# Mutating a nanobody against a YlxR domain protein

The nanobody covers a patch of helices, strands and loops on a YlxR domain-containing protein from a Deltaproteobacteria bacterium. On this surface, leucines, a proline and a tryptophan lie among glutamates and arginines.

Target: MSRRHVPIRSCIVCGTKKEKEALLRITLKDGRPVLDRERRMGGRGAYLCPRRECLEGLMKRKERLSYALRRSIPSQDIESFAGGLIREWGEEGE

Starting nanobody: QVQLQESGGGLVQAGGSLRLSCAASGNIRKFLFMGWYRQAPGKEREFVAAIILKDILNYADSVKGRFTISRDNAKNTVYLQMNSLKPEDTAVYYCASEPTTYWGQGTQVTVSS

Backbone model:
Amino acid sequence: MSRRHVPIRSCIVCGTKKEKEALLRITLKDGRPVLDRERRMGGRGAYLCPRRECLEGLMKRKERLSYALRRSIPSQDIESFAGGLIREWGEEGE
Amino acid sequence: QVQLQESGGGLVQAGGSLRLSCAASGNIRKFLFMGWYRQAPGKEREFVAAIILKDILNYADSVKGRFTISRDNAKNTVYLQMNSLKPEDTAVYYCASEPTTYWGQGTQVTVSS
């Protein structure tokens, strides 16, 4: 039996459509953005390409995350979240 | 540009196992995404599995529980362990360093009943 549907999502920064399993899923926990590493958290999700340009783009366009999650998120919390992702990558790729 | 070389494909009976390798010319520690896609004859290329960042492991529903993706940074290589293979897994398997581009040449996996 062939499968007809693979869920597709758009990156909140670049808009490119990809299978959701190929994207980072961001959601809210206690009002703060977190990365849904195991894809098991509930709630509304925002999706982001795992590309340096898109991680950095989120830092520049912080409102994109609030809009995608339909919640007003303080800029400091978005900065802390995006900065944490960028630092995590720096430690791994340096 | 990064060069990707897949290997480990072959002919195997249903229920069998294979391990695919993807050797990269660049430092795989710098990749935000390393993954596998596959394409069967007459079908579109589809997502199979990926490591995102350092340890986020994602799988297509059709392979969950049967396939395991891993990497060995010292060997600069990503692996796909494929267990309990089915004829439906027959395809050319491609390694990718980004979700949209940078495909290797592929390795054929054929699962006979």

All structures and mutation effects here come from computational prediction, not measurement. Each variant is built on and compared with the current lead, initially the starting nanobody. Mutated residues always belong to the nanobody, and their contact partners to the target.

## Phenylalanine 31 to tryptophan, leucine 32 to tryptophan, proline 99 to phenylalanine

In CDR1, the first binding loop, Phe31 grazes target Trp89, while Leu32 nestles against Pro50, Arg51, Arg52, Leu55 and Trp89. Pro99 in CDR3 meets Lys18, Ala22 and Pro50. Predicted affinity is essentially unchanged. Both tryptophans keep the old partners, and Phe99 adds Leu23, Cys49 and Arg51, so extra contacts need not bring a gain.

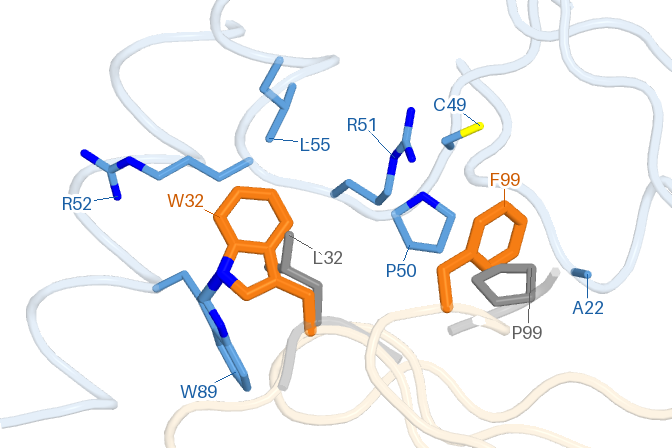
Leucine 32 to tryptophan and proline 99 to phenylalanine (old gray, new orange), with target Pro50 and Trp89 (blue). The close-ups each come from a single predicted structure, whose polar contacts are dashed; the text follows the consensus of the predictions, so the two can differ.

## Lysine 30 to histidine, phenylalanine 33 to glycine, isoleucine 52 to leucine

Lys30 rests on target Gly93. Phe33 (CDR1) and Ile52 (CDR2) share Ala22 and Pro50, and Ile52 also reaches Leu24. Expected binding stays similar. The nanobody shifts, and new backbone hydrogen bonds to Arg52 and Pro50 may offset the lost ring.

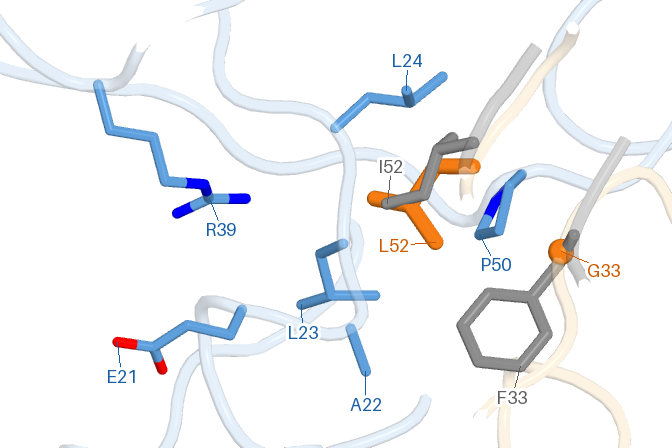
Isoleucine 52 to leucine and phenylalanine 33 to glycine, with target Ala22 and Pro50.

## Lysine 30 to arginine

The lysine against target Gly93 now changes alone. Predicted affinity holds steady. Arg30 only brushes Trp89, Glu92 and Glu94, and nanobody Arg71 loses an apparently dispensable salt bridge to Glu92.

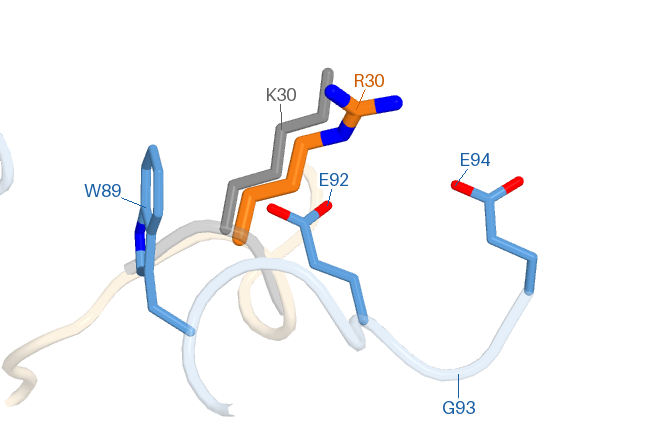
Lysine 30 to arginine, with target Trp89 and Gly93.

## Leucine 53 to histidine, isoleucine 56 to glutamate, tyrosine 59 to asparagine

In CDR2, Leu53 contacts target Leu24, Ile56 lies against Leu35 and Arg37, and Tyr59 skims Glu21. This variant is predicted to bind far more weakly. No reliable pose emerges, perhaps because polar groups replace hydrophobic contacts.

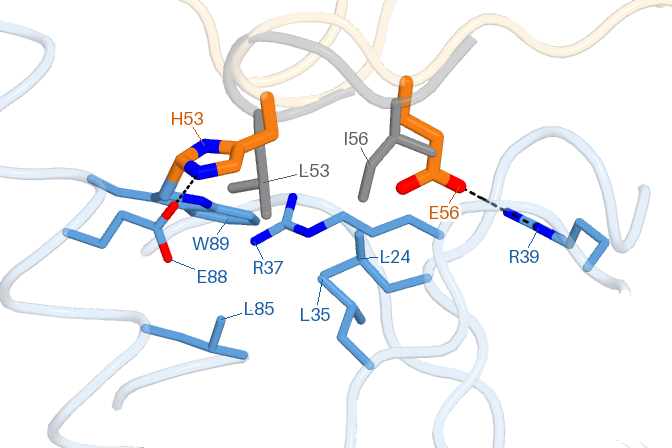
Leucine 53 to histidine and isoleucine 56 to glutamate, with target Leu24 and Arg37.

## Leucine 53 to proline, isoleucine 56 to threonine, threonine 100 to isoleucine

Leu53 and Ile56 change again, alongside Thr100, which touches target Lys18 from CDR3. Predicted affinity falls sharply, and the placement becomes uncertain. Disturbed CDR2 packing is plausible, though no mutation is isolated.

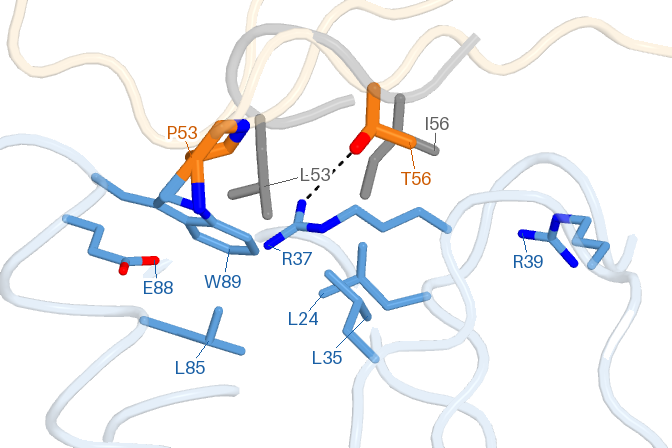
Leucine 53 to proline and isoleucine 56 to threonine, with target Leu24 and Leu35.

## Phenylalanine 31 to leucine, phenylalanine 33 to tyrosine, isoleucine 56 to alanine

Phe31 borders target Trp89, Phe33 covers Ala22 and Pro50, and Ile56 meets Leu35 and Arg37. The result is expected to be a much weaker binder, with no dependable pose. Every variant replacing Ile56 fares badly, which implicates it without proving its role.

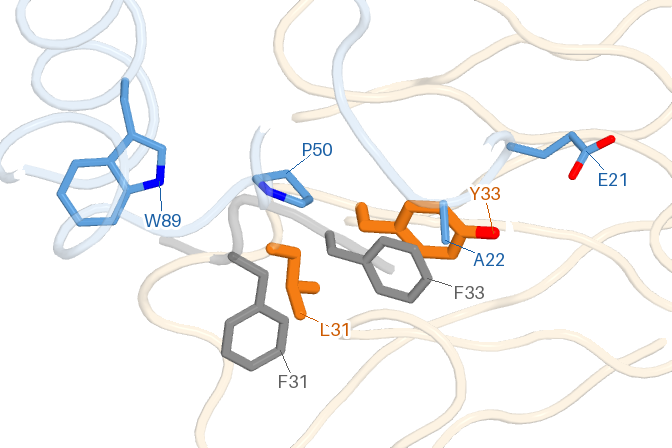
Phenylalanine 33 to tyrosine and phenylalanine 31 to leucine, with target Pro50 and Trp89.

## Leucine 32 to arginine

Leu32 sits among target Pro50, Arg51, Arg52, Leu55 and Trp89. Predicted affinity falls. Of these partners, Arg32 keeps only Trp89, hydrogen bonding to its backbone. A positive charge probably suits this arginine-flanked hydrophobic site poorly.

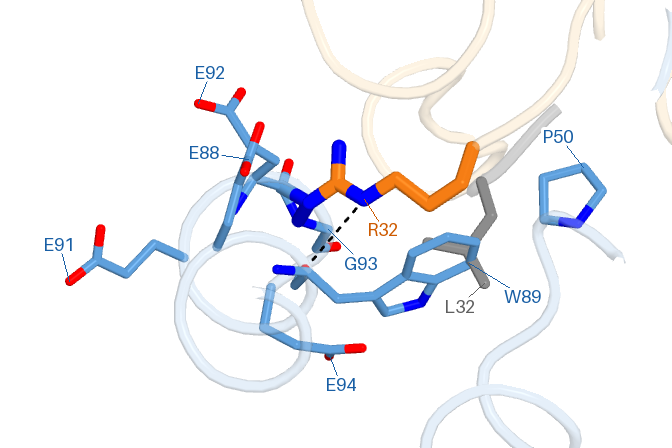
Leucine 32 to arginine, with target Pro50 and Trp89.

## Lysine 30 to tyrosine, leucine 32 to isoleucine, asparagine 58 to lysine

Lys30 touches target Gly93, and Leu32 spans Pro50 and Trp89. Asn58 in CDR2 hydrogen bonds to the Glu21 backbone and contacts Arg39. Binding is predicted to be far weaker. The pose is unresolved, but lysine may break that bond and repel Arg39.

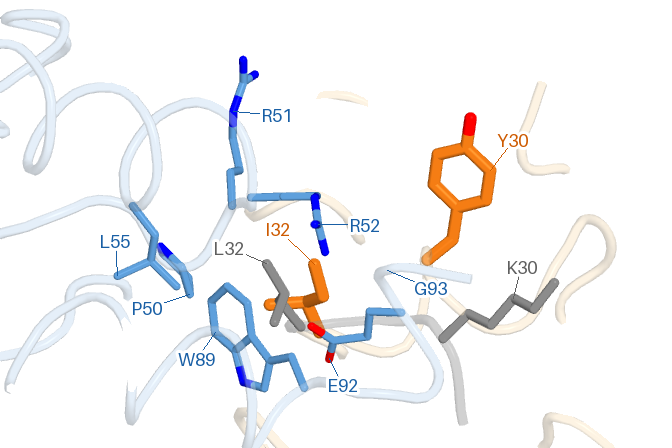
Leucine 32 to isoleucine and lysine 30 to tyrosine, with target Trp89 and Gly93.

## Arginine 29 to serine, lysine 30 to arginine, leucine 32 to isoleucine

Arg29 in CDR1 grazes target Glu92 and Gly93, close to the Lys30 and Leu32 contacts. Predicted affinity hardly moves. Arg30 makes a backbone hydrogen bond to Trp89, and Ile32 keeps all of leucine's partners except Leu55, suggesting that isoleucine is tolerable.

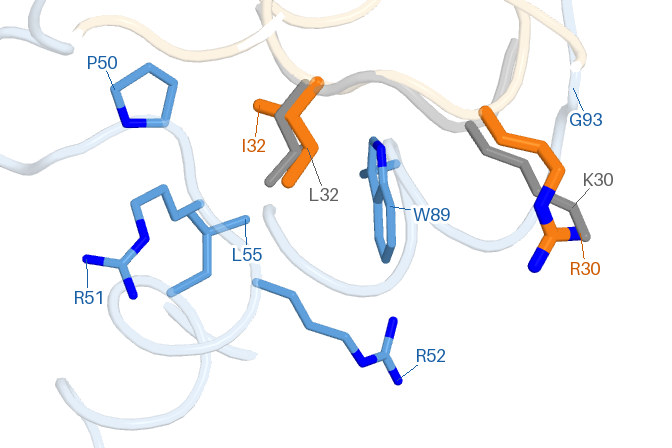
Leucine 32 to isoleucine and lysine 30 to arginine, with target Leu55 and Trp89.

## Asparagine 58 to aspartate

Asn58 bonds to the backbone of target Glu21. Predicted affinity drops steeply, leaving no trustworthy pose. Aspartate has a similar shape but cannot donate a side-chain hydrogen bond, and its charge probably repels Glu21.

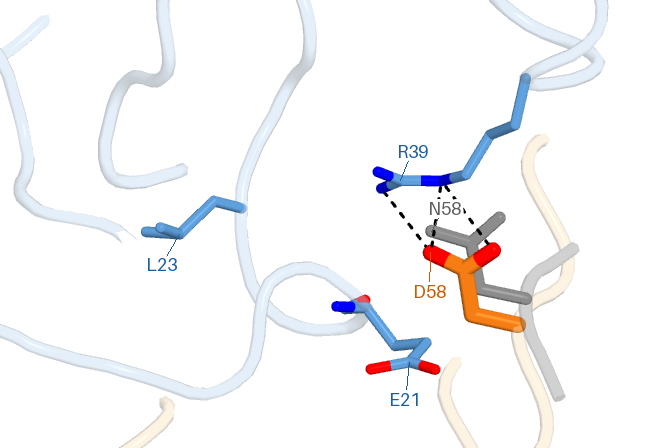
Asparagine 58 to aspartate, with target Glu21 and Arg39.

## Lysine 30 to arginine, phenylalanine 31 to arginine, proline 99 to arginine

Lys30 meets target Gly93, Phe31 skims Trp89, and Pro99 contacts Lys18, Ala22 and Pro50. This variant is predicted to bind more tightly and becomes the current lead. The arginines make only glancing contacts, but nanobody Glu98 now leans on target Arg51. Removing proline may let CDR3 resettle, although the gain cannot be assigned to one mutation.

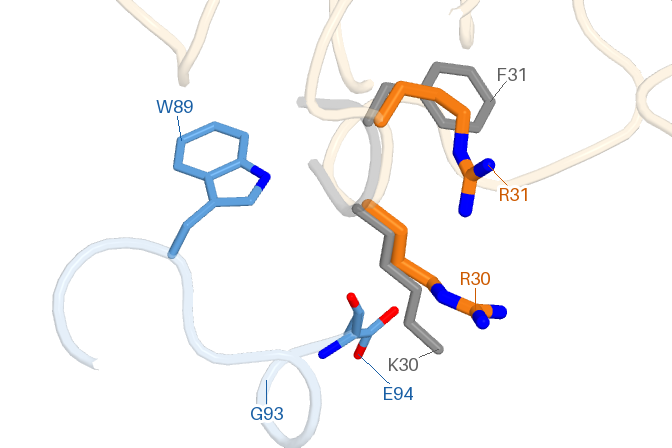
Lysine 30 to arginine and phenylalanine 31 to arginine, with target Trp89 and Glu94.

## Asparagine 27 to threonine

Asn27 in CDR1 has no consistent target partner. Expected binding is about the same, so the mutation is dropped. Thr27 also finds no partner, and a salt bridge from nanobody Glu46 to target Arg4 disappears without evident cost.

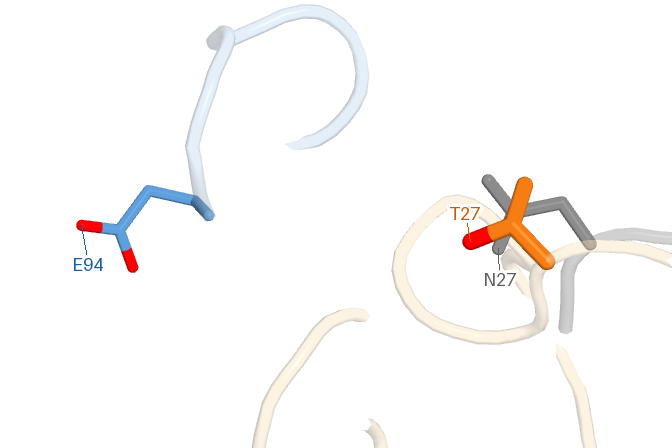
Asparagine 27 to threonine, with target Glu94.

## Arginine 29 to serine

In the current lead, Arg29 only brushes target Glu94. Predicted affinity rises, and the mutation is carried forward. Ser29 grazes Trp89, nanobody Asp55 no longer sits near the like-charged Glu88, and Ile56 loses contact with Leu35. These changes do not clearly explain the gain, which was absent when Ser29 came with other mutations.

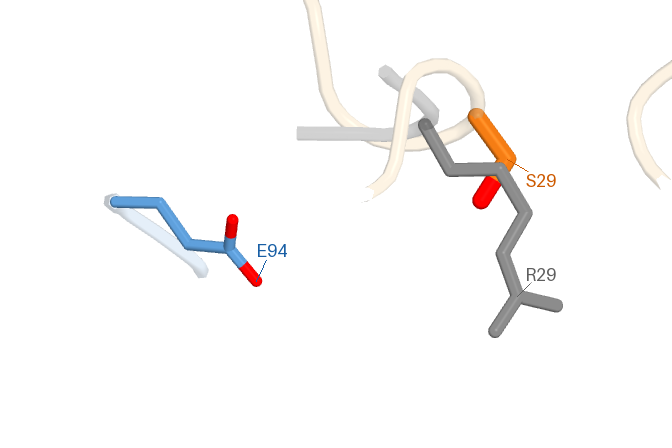
Arginine 29 to serine, with target Glu94.

## Arginine 99 to lysine

Arg99 lies close to another positive charge, target Arg52. The variant is expected to be a stronger binder and becomes the current lead. Lys99 is also positive but makes no persistent contact, which probably eases the repulsion.

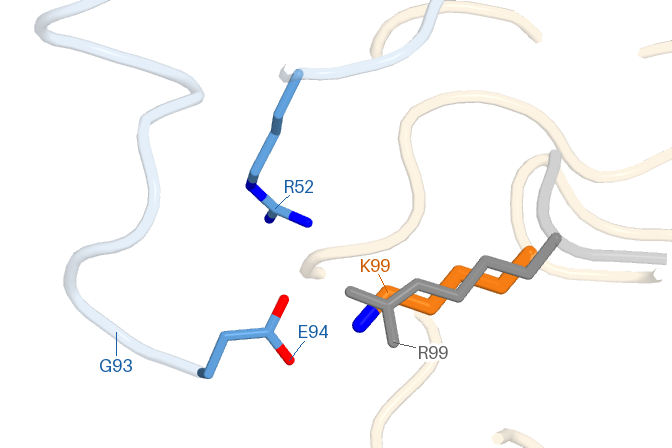
Arginine 99 to lysine, with target Arg52.

## Isoleucine 52 to lysine

Ile52 rests against target Leu24 and Pro50. Predicted affinity plunges, and no reliable pose remains. Since leucine was tolerated here, burying a charge is the likely problem.

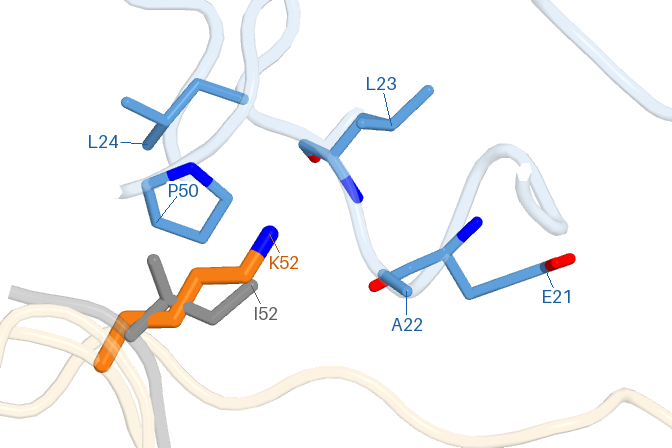
Isoleucine 52 to lysine, laid onto the current lead's pose, with target Leu24 and Pro50.

## Lysine 54 to proline, asparagine 58 to threonine, tyrosine 59 to valine

Lys54 in CDR2 forms a salt bridge with target Glu88 and touches Trp89. Asn58 bonds to Glu21, which Tyr59 skims. The variant is predicted to bind more weakly. Thr58 preserves the hydrogen bond and Pro54 still meets Trp89, so the missing salt bridge or a stiffer loop may be responsible.

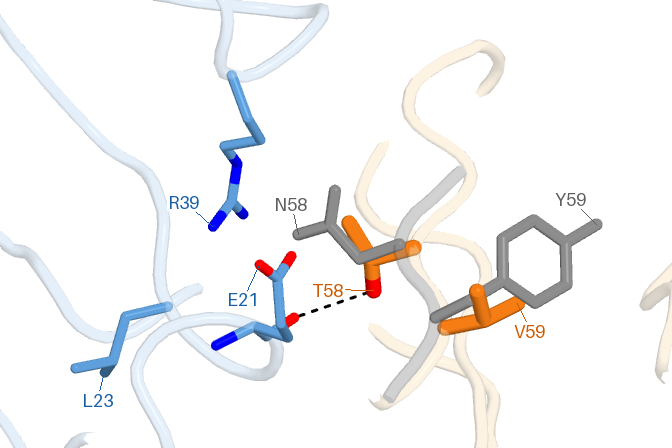
Asparagine 58 to threonine and tyrosine 59 to valine, with target Glu21.

## Leucine 32 to phenylalanine

Leu32 still occupies its site between target Pro50 and Trp89. Much weaker binding is predicted. Phe32 keeps every partner and adds Gly90, but nanobody Arg30 loses its backbone hydrogen bond to Arg52. The ring may displace CDR1 in this lead. Size alone is an incomplete explanation, because tryptophan was tolerated in an earlier combination.

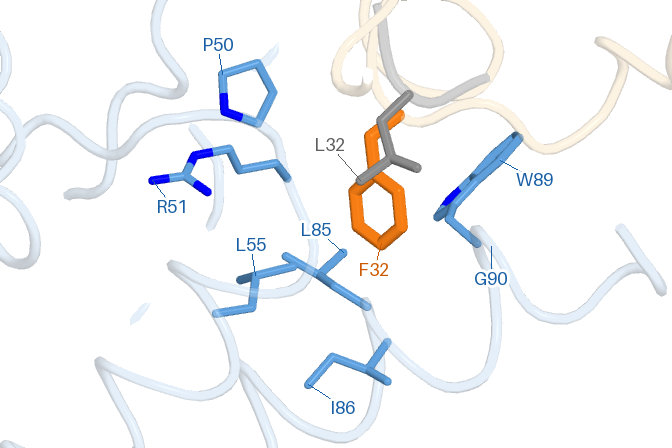
Leucine 32 to phenylalanine, with target Pro50, Trp89 and Gly90.

## The final design

The best design is the lead obtained with arginine 99 to lysine. It differs from the start at Ser29, Arg30, Arg31 and Lys99, and is predicted to bind far more tightly, with a confidently modelled interface.

Final nanobody: QVQLQESGGGLVQAGGSLRLSCAASGNISRRLFMGWYRQAPGKEREFVAAIILKDILNYADSVKGRFTISRDNAKNTVYLQMNSLKPEDTAVYYCASEKTTYWGQGTQVTVSS

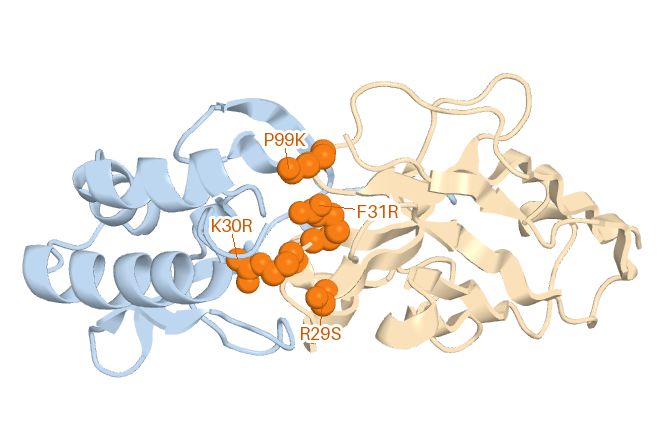
The final complex, with the target pale blue, the nanobody pale orange and mutated side chains as orange spheres.

## What this target wants

The predictions favor a hydrophobic core, with nanobody Leu32 between target Pro50 and Trp89, and Ile52 against Leu24 and Pro50. Nanobody Leu53 and Ile56 also seem worth keeping, though that evidence comes from combined mutations.

Around this core, they favor a neutral hydrogen bond donor at nanobody position 58 for the target's Glu21 backbone. The final model also pairs nanobody Lys54, Asp55 and Glu98 with target Glu88, Arg37 and Arg52, respectively. The predicted gains come from the rim: serine at 29, and arginines at 30 and 31 together with lysine at 99.

The predictions argue against positive charge at nanobody positions 32 and 52, aspartate and possibly lysine at 58, and phenylalanine at 32 in the final design.